# Substitutions in a nanobody directed at a Rhizobiaceae DUF6894 protein

The target was a DUF6894 domain-containing protein from Rhizobiaceae.

Target sequence: MARYYFNLHDGEDIPDTIGSEHDDIASVREEAVESIAERLRGRLLEKQDVSAWLMNVTNDAGLTVLVVSFSASVQIIPDTPSRSH

Starting nanobody, numbered sequentially rather than by an antibody scheme: QVQLVESGGALVQPGGSLRLSCAASGFTSRLNNMRWYRQAPGKEREWVAAINLRSGGKTYEDSVKGRFTISRDDARNTVYLQMNSLKPEDTAVYYCAAADKPGFFRELTPEDYDHWGQGTQVTVSS

Folding the sequences together gives this model.
Amino acid sequence: MARYYFNLHDGEDIPDTIGSEHDDIASVREEAVESIAERLRGRLLEKQDVSAWLMNVTNDAGLTVLVVSFSASVQIIPDTPSRSH
Amino acid sequence: QVQLVESGGALVQPGGSLRLSCAASGFTSRLNNMRWYRQAPGKEREWVAAINLRSGGKTYEDSVKGRFTISRDDARNTVYLQMNSLKPEDTAVYYCAAADKPGFFRELTPEDYDHWGQGTQVTVSS
């Protein structure tokens, strides 16, 4: 079991100063994906597009072992053509 | 609808060991995150250890690292806290808390947890 740090960049750097212990890389991947997905859900529900979010997971030596990147946007398509500005 | 019941609190001498249990019942939905908190008299509740029940990821507050271990038994819907090398400052009521919501590190505050047990007393005294 080794310790990993899940550092997020979502326009700001949000370092993980606590870390968590995992038995294998599969559980690290699951933790990283779960964490960024939940944060993404909240941001999109607030009608904010997500551009180039990055989660950089490091081990105790500071080495990157996994990177998750994500971008998403929502565009509402009008149902009636109109002359508008 | 979820009930959490802590057990295993006792009086123990400094340097001793104790194992706490948190049994979950009453709710068929899967708990996603589980944490132990403690509260000493006159002090604010502080987190102790957490486990992400989905990933198996574990984290500990600095003062208990190396002495406490959180674990789980999925077959019994039970989470444990093994406490070794106990000190008088570990004296507190220990609570387990659980959240249905995924996401591990957003849950560092008590307000993020939906379900709480009633607590079990741990006393470390010579």
């Amino acid at each position: 079991m080794a310790r990993y740090y899940f550092n997020l960049h979502d326009g700001e750097d949000i370092p993980d100063t606590i870390g968590s212990e995992h038995d294998d890389i599969a559980s690290v991947r699951e933790e990283a994906v779960e964490s960024i997905a939940e944060r993404l859900r909240g941001r999109l529900l607030e009608k904010q597009d997500v551009s180039a979010w990055l989660m950089n997971v490091t081990n105790d030596a500071g080495l990157t072992v996994l990177v998750v990147s994500f971008s998403a946007s929502v565009q509402i398509i009008p149902d009636t053509p109109s002359r508008s500005h | 609808q979820v009930q959490l019941v802590e057990s295993g609190g006792a009086l123990v001498q400094p340097g001793g060991s104790l194992r706490l249990s948190c049994a979950a019942s009453g709710f068929t939905s899967r708990l996603n995150n589980m944490r132990w908190y403690r509260q000493a008299p006159g002090k604010e509740r502080e987190w102790v250890a957490a486990i992400n029940l989905r990933s198996g990821g574990k984290t500990y507050e600095d003062s208990v690292k190396g002495r406490f271990t959180i674990s789980r038994d999925d077959a019994r819907n039970t989470v444990y806290l093994q406490m070794n090398s106990l000190k008088p400052e570990d004296t507190a009521v220990y609570y387990c808390a659980a959240a249905d919501k995924p996401g591990f590190f957003r849950e560092l505050t008590p307000e993020d947890y939906d379900h709480w047990g009633q607590g079990t007393q741990v006393t470390v005294s010579s």

Every structure and binding outcome described here was computed, and none was measured.

## Candidate 1: N52F/L108P

N52F/L108P was predicted to weaken binding, so the starting nanobody remained the working design. Asn52, in CDR2, had hydrogen-bonded to Glu31 and Glu34 on a target helix, whereas Leu108, in CDR3, had made no consistent contact.

Phenylalanine cannot replace those bonds, and proline restricts a loop's backbone. Either could have done harm, but the candidate could not be placed reliably on the target, leaving the cause open.

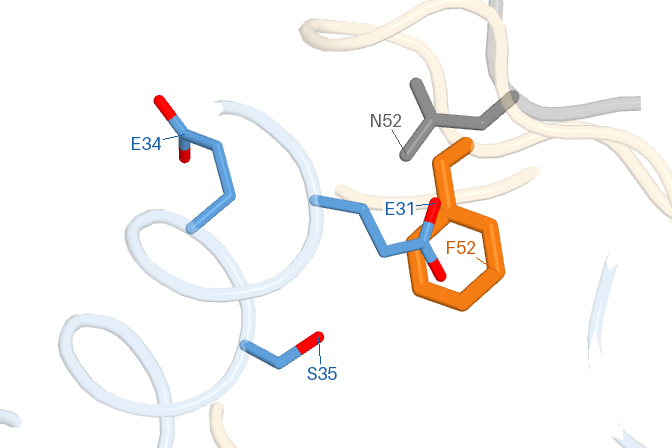
N52F beside target Glu31, Glu34 and Ser35, with the old side chain in gray, the new one in orange and target residues in blue. Dashes in these pictures mark polar contacts in a single prediction; the discussion ignores those that don't recur across predictions.

## Candidate 2: R54K/P102N

Predicted binding was essentially unchanged by R54K/P102N, and the pair was not kept. In CDR2, Arg54 had formed a salt bridge with target Glu34, against which Lys54 merely rested. In CDR3, Pro102 had packed against the same glutamate; Asn102 hydrogen-bonded to it and, through its backbone, to target Glu38.

The binder's Asn52 meanwhile lost its bond to Glu34. Polar contacts along the helix seem to have been redistributed with little net benefit.

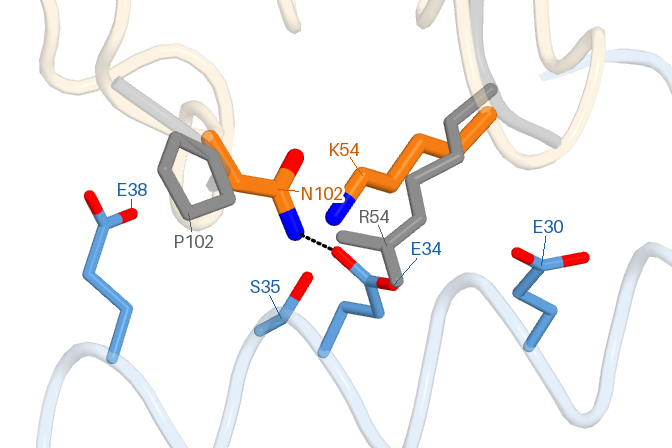
R54K and P102N with target Glu30, Glu34, Ser35 and Glu38.

## Candidate 3: K58R/T59L

K58R/T59L, both in CDR2, gave a predicted gain and became the working design. Arg58 preserved the lysine's packing on target Met1 and its backbone-to-backbone hydrogen bond with Glu21 in a target strand, while adding a salt bridge to target Asp23. Leu59 gave up the threonine's bond to the backbone of target Gly19 but stayed against Ser20.

Arginine's longer reach may have suited the aspartate, and leucine offered more nonpolar surface. Their contributions could not be separated.

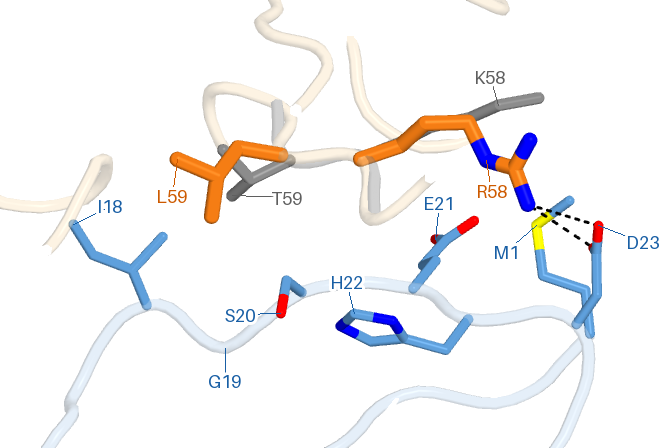
K58R and T59L with target Met1 and the stretch from Ile18 to Asp23.

## Candidate 4: N52V/S55H

A predicted loss followed N52V/S55H, which was set aside. Asn52 and Ser55 of CDR2 had both hydrogen-bonded to target Glu31, with Ser55 also lying against target Glu30 and bonding through its backbone to Ser27.

No dependable model of the new complex emerged. Valine lacks a polar side chain and histidine needs more room than serine, so either might have spoiled the fit against the helix.

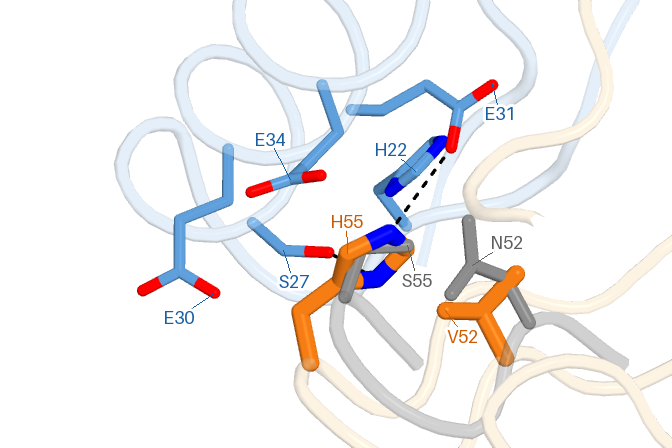
N52V and S55H near target His22, Ser27, Glu30, Glu31 and Glu34.

## Candidate 5: E107Y

E107Y was predicted to strengthen binding and was carried forward. Glu107, in CDR3, had only grazed target Ile14 and Arg39. Tyr107 engaged a target loop, hydrogen-bonding to Asp16 and the backbone of Thr17 while packing on Ile18.

Replacing a carboxylate near an aspartate with a neutral ring and a hydroxyl plausibly improved both charge balance and fit. The neighboring binder residues Phe105 and Arg106 also gained packing, although Arg54 lost its salt bridge to target Glu34.

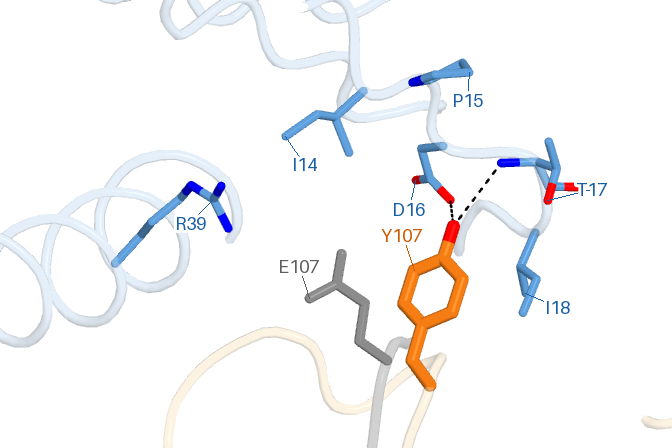
E107Y with target Ile14 through Ile18 and Arg39.

## Candidate 6: F104H

F104H brought a predicted gain and entered the working design. Phe104, in CDR3, had lain against Ser35 and Arg39 on the target helix. His104 settled among target Phe6, Asp16, Gly19, Ser20 and Glu31. It hydrogen-bonded to Asp16, Ser20 and Glu31, and its backbone bonded to Ser35.

Histidine retains a flat ring but adds nitrogens that can donate or accept hydrogen bonds. That probably suited this polar pocket between strand, loop and helix, even though the binder's Asn52 exchanged its bond to Glu31 for simple packing.

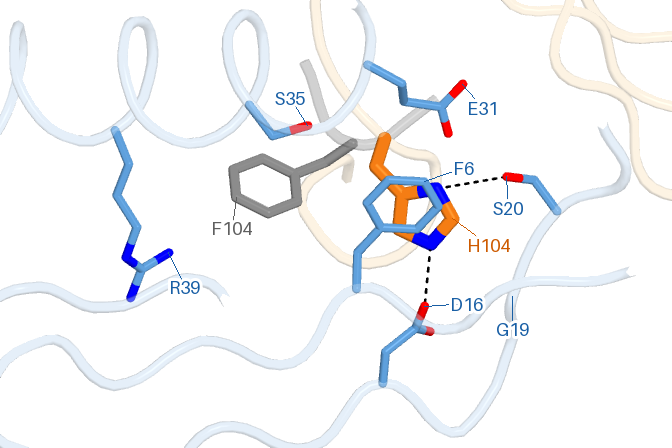
F104H among target Phe6, Asp16, Gly19, Ser20, Glu31, Ser35 and Arg39.

## Candidate 7: G56K

G56K made no appreciable difference to predicted binding and was not adopted. Gly56, in CDR2, had been only marginally in contact with target Glu21, and the same was true of Lys56. No salt bridge formed, suggesting that a positive charge near an acidic surface is of little use unless positioned to engage it.

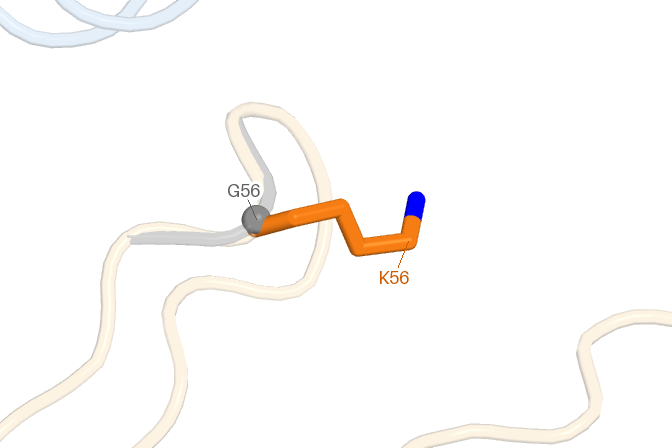
G56K, with no target residue near enough to be drawn.

## Candidate 8: H104L

H104L was predicted to weaken binding, and the histidine stayed. Leu104 left the polar pocket and rested on target Glu38 as the nanobody shifted position. The binder's Asn52 regained its bond to target Glu31, but Lys101 and Pro102 lost contacts with the helix.

Leucine's side chain cannot form hydrogen bonds, so the result supported the idea that the pocket rewarded histidine's polarity.

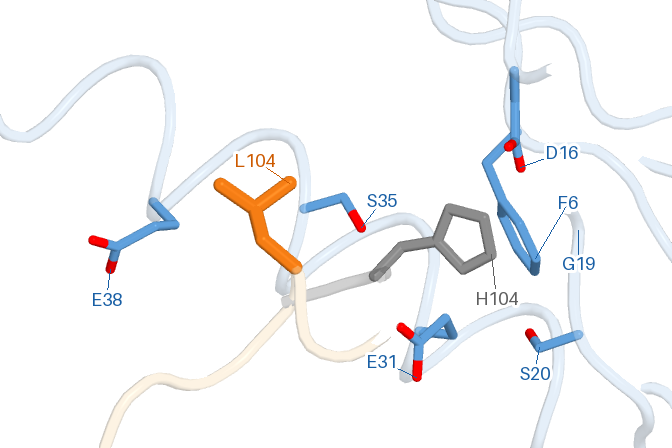
H104L with target Phe6, Asp16, Ser20, Glu31, Ser35 and Glu38.

## Candidate 9: N52F/H104F

With N52F/H104F came a large predicted loss, and neither substitution was retained. Asn52 had bonded to target Glu34, and His104 to target Asp16, Ser20 and Glu31. Phenylalanines removed that bonding capacity from CDR2 and CDR3 at once. This was a likely cause, though the candidate's placement was too uncertain for new contacts to be read.

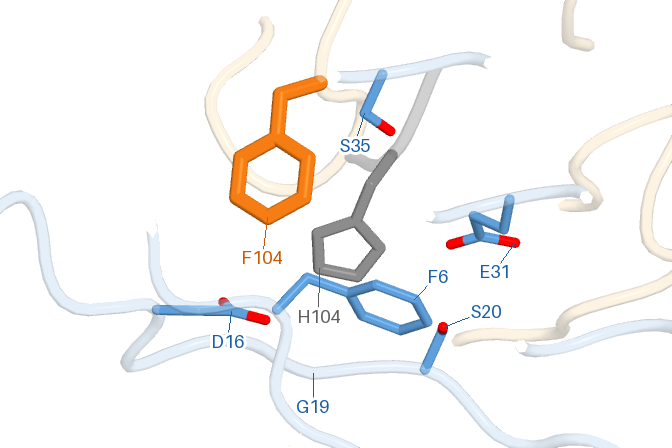
H104F, overlaid on the working design's pose, with target Phe6, Asp16, Gly19, Ser20, Glu31 and Ser35.

## Candidate 10: D100E/D114N

D100E/D114N yielded a predicted gain and became the working design. Neither CDR3 position touched the target consistently, before or after, so the contacts did not explain the result. Asn114 removed a negative charge from a binder facing an acidic site, and the longer Glu100 might have altered the loop's shape, but both ideas remained conjecture.

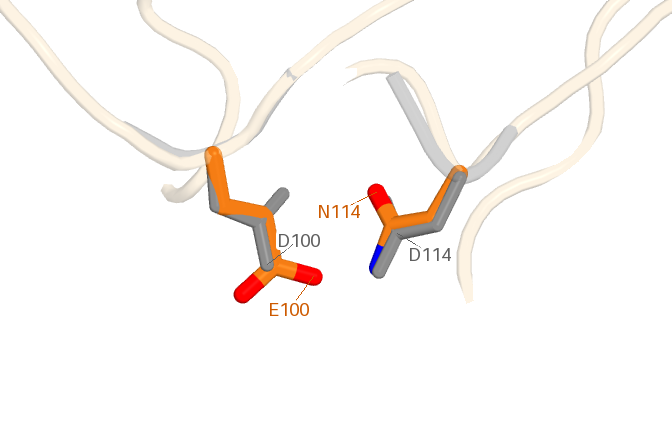
D100E and D114N, with no target residue within drawing range.

## Candidate 11: R58K/Y107E

R58K/Y107E, which restored two starting residues, was predicted to weaken binding and was dropped. Lys58 kept the backbone bond to target Glu21 but lacked the salt bridge to Asp23.

By this stage Tyr107 was modelled in a different position, bonding to the backbone of target Phe6 and packing on Leu8 and Met55 in the target's strands. Glu107 exchanged these contacts for a salt bridge with target Arg39, which the binder's like-charged Arg106 also approached. The new ion pair apparently did not repay what the two reversions cost.

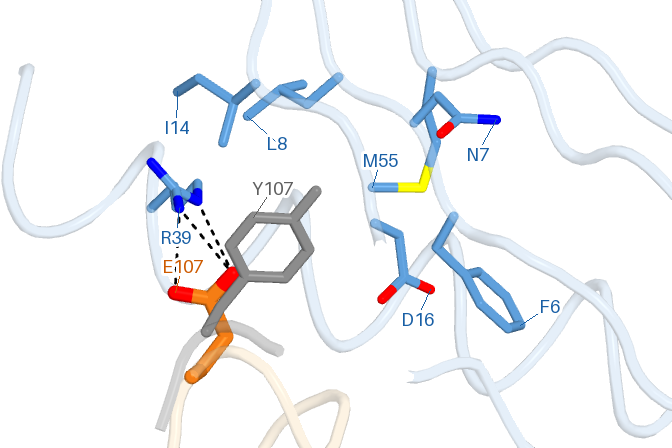
Y107E near target Phe6, Leu8, Asp16, Arg39 and Met55.

## Candidate 12: L59T/H104F

The reversions L59T/H104F produced a large predicted loss and were discarded. Leu59, which now lay against target Ile18, gave way to a threonine bonded to the backbone of target Gly19. Phe104 found no lasting contact with the target.

A new salt bridge between binder Arg106 and target Asp16 did not rescue the design. The vacated histidine pocket probably mattered, though position 59 may have contributed.

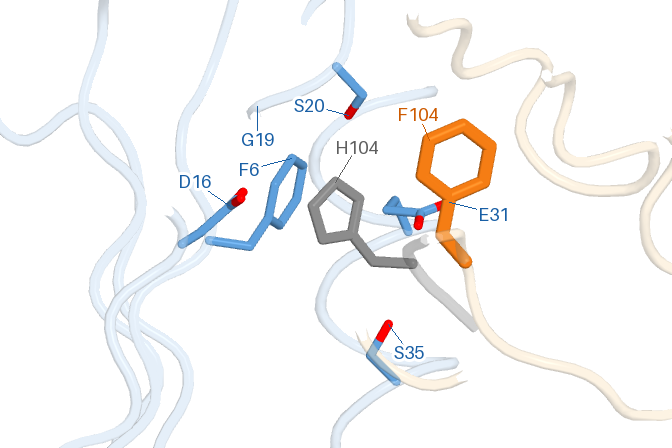
H104F beside target Phe6, Asp16, Gly19, Ser20, Glu31 and Ser35.

## Candidate 13: L59T/H104L

L59T/H104L was predicted to weaken binding greatly, leaving the working design as it was. Thr59 again traded packing on target Ile18 for a bond to Gly19. Leu104 remained at the pocket, touching target Phe6, Glu31 and Ser35, but made none of the histidine's hydrogen bonds. The adjacent binder Gly103 also lost its backbone bond to target Glu34.

Occupying the pocket thus appeared insufficient, although the paired substitution prevented a firm attribution.

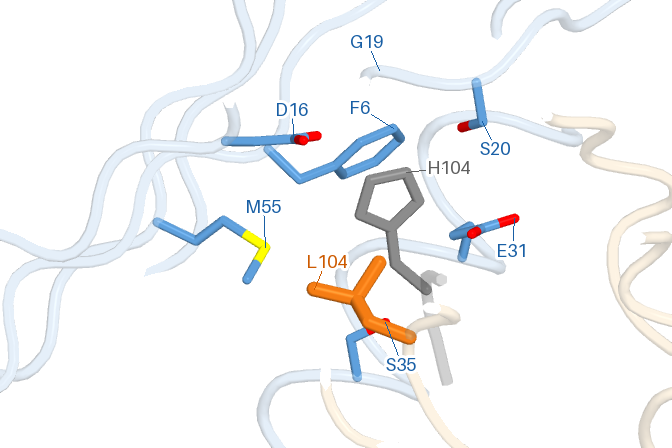
H104L among target Phe6, Asp16, Ser20, Glu31, Ser35 and Met55.

## Candidate 14: S55G/Y107F

The outcome for S55G/Y107F was a large predicted loss, and the pair was rejected. Gly55 lost the serine's hydrogen bond to target Glu31 and only brushed the surface. Phe107 lost the tyrosine's bond to the backbone of target Phe6 and its packing on Leu8 and Met55, scarcely reaching Arg39 instead. Binder Asn52 also lost its hold on the helix.

Each substitution removed a hydroxyl that may have held nearby packing in place, but their shares of the loss were unknown.

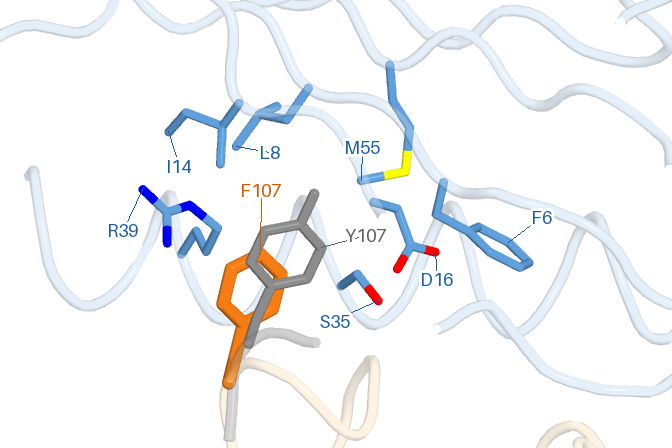
Y107F with target Phe6, Leu8, Ser35, Arg39 and Met55.

## Candidate 15: G57K/Y107F

G57K/Y107F was predicted to weaken binding sharply and was not carried forward. Gly57, in CDR2, had sat just within reach of target Glu21, His22 and Glu31, where a lysine might have crowded the interface or strained the binder's backbone. Phe107 again lacked the hydroxyl for bonding to target Phe6. Without a trustworthy arrangement of the complex, neither explanation could be checked.

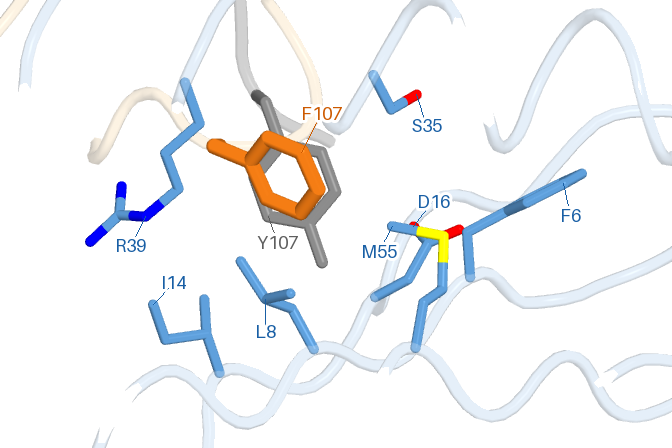
Y107F near target Phe6, Leu8, Ile14, Asp16 and Met55.

## Candidate 16: H104L

H104L, now in a design carrying Glu100 and Asn114, gave a large predicted loss and was not kept. Leu104 packed only on target Ser35, and the binder's Arg54 and Lys101 lost their contacts with target Glu34 and Glu38, respectively.

The penalty exceeded that in candidate 8 and showed that a large loss needed no change at position 59. Leucine sat differently in each model, but the histidine's hydrogen bonds were always missing.

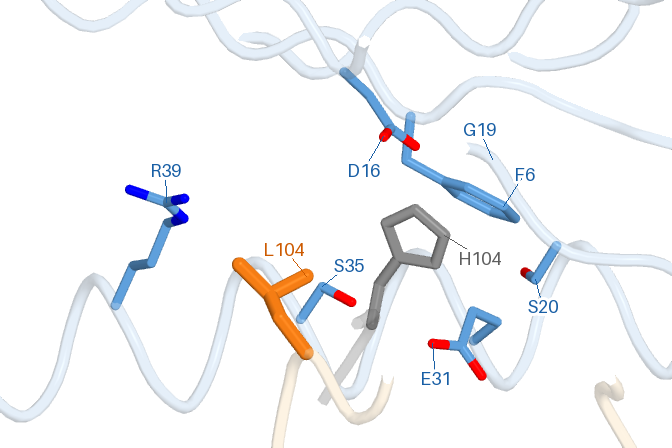
H104L beside target Phe6, Asp16, Ser20, Glu31, Ser35 and Arg39.

## Candidate 17: L59S/Y107N

L59S/Y107N was predicted to weaken binding substantially, so the working design stood. Ser59 bonded to the backbone of target Gly19 and touched Ser20, in place of leucine's packing on Ile18. Asn107 made none of the tyrosine's contacts and only skimmed target Ser35. Binder His104 also lost packing on target Asp16 and Gly19.

Both replacements were smaller and more polar, and probably could not cover the nonpolar side chains that their predecessors had met.

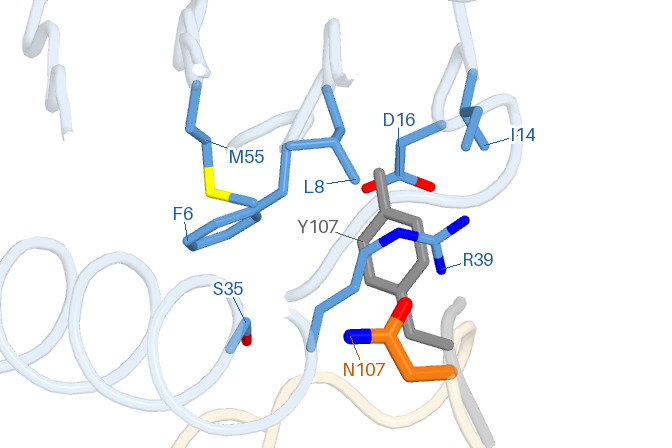
Y107N with target Phe6, Leu8, Ser35, Arg39 and Met55.

## The resulting design

Candidate 10 was the best overall. It carried K58R/T59L/D100E/F104H/E107Y/D114N and showed a large predicted gain over the starting nanobody, with a confidently modelled interface.

Final sequence: QVQLVESGGALVQPGGSLRLSCAASGFTSRLNNMRWYRQAPGKEREWVAAINLRSGGRLYEDSVKGRFTISRDDARNTVYLQMNSLKPEDTAVYYCAAAEKPGHFRYLTPEDYNHWGQGTQVTVSS

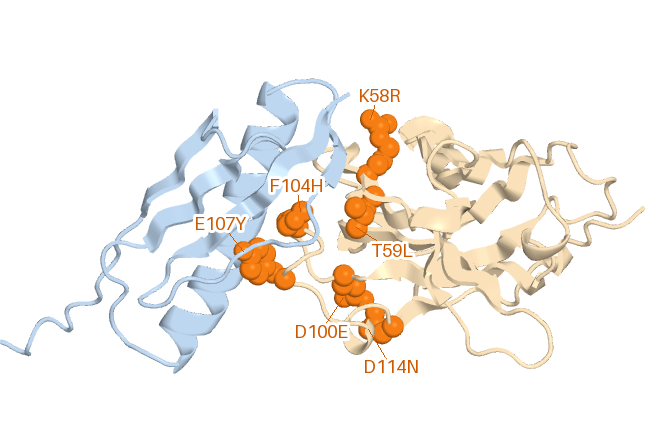
The whole final complex, with the target in pale blue, the binder in pale orange and side chains that differ from the start as orange spheres.

## What the predictions favored

The predictions favored well-placed hydrogen bonds to a largely acidic site, supported by nonpolar packing. Single substitutions gave the clearest evidence for two CDR3 positions. Position 104 did best with histidine, whose polar ring linked target Asp16, Ser20 and Glu31. Position 107 did best with tyrosine, which in the final model bonded to the backbone of target Phe6 while covering Leu8 and Met55.

In CDR2, the favored residues were supported only by paired substitutions. They were the compact, polar Asn52 and Ser55 against the target's helical glutamates, Arg58 reaching target Asp23, and the nonpolar Leu59 on target Ile18. Elsewhere in the binder, Glu100 and Asn114 were favored together for no evident structural reason, while G56K and R54K/P102N were tolerated without benefit.

The predictions argued most firmly against leucine or phenylalanine at binder position 104. They also disfavored every combination that replaced Tyr107, made position 52 hydrophobic, changed Ser55 or put a small polar residue at 59.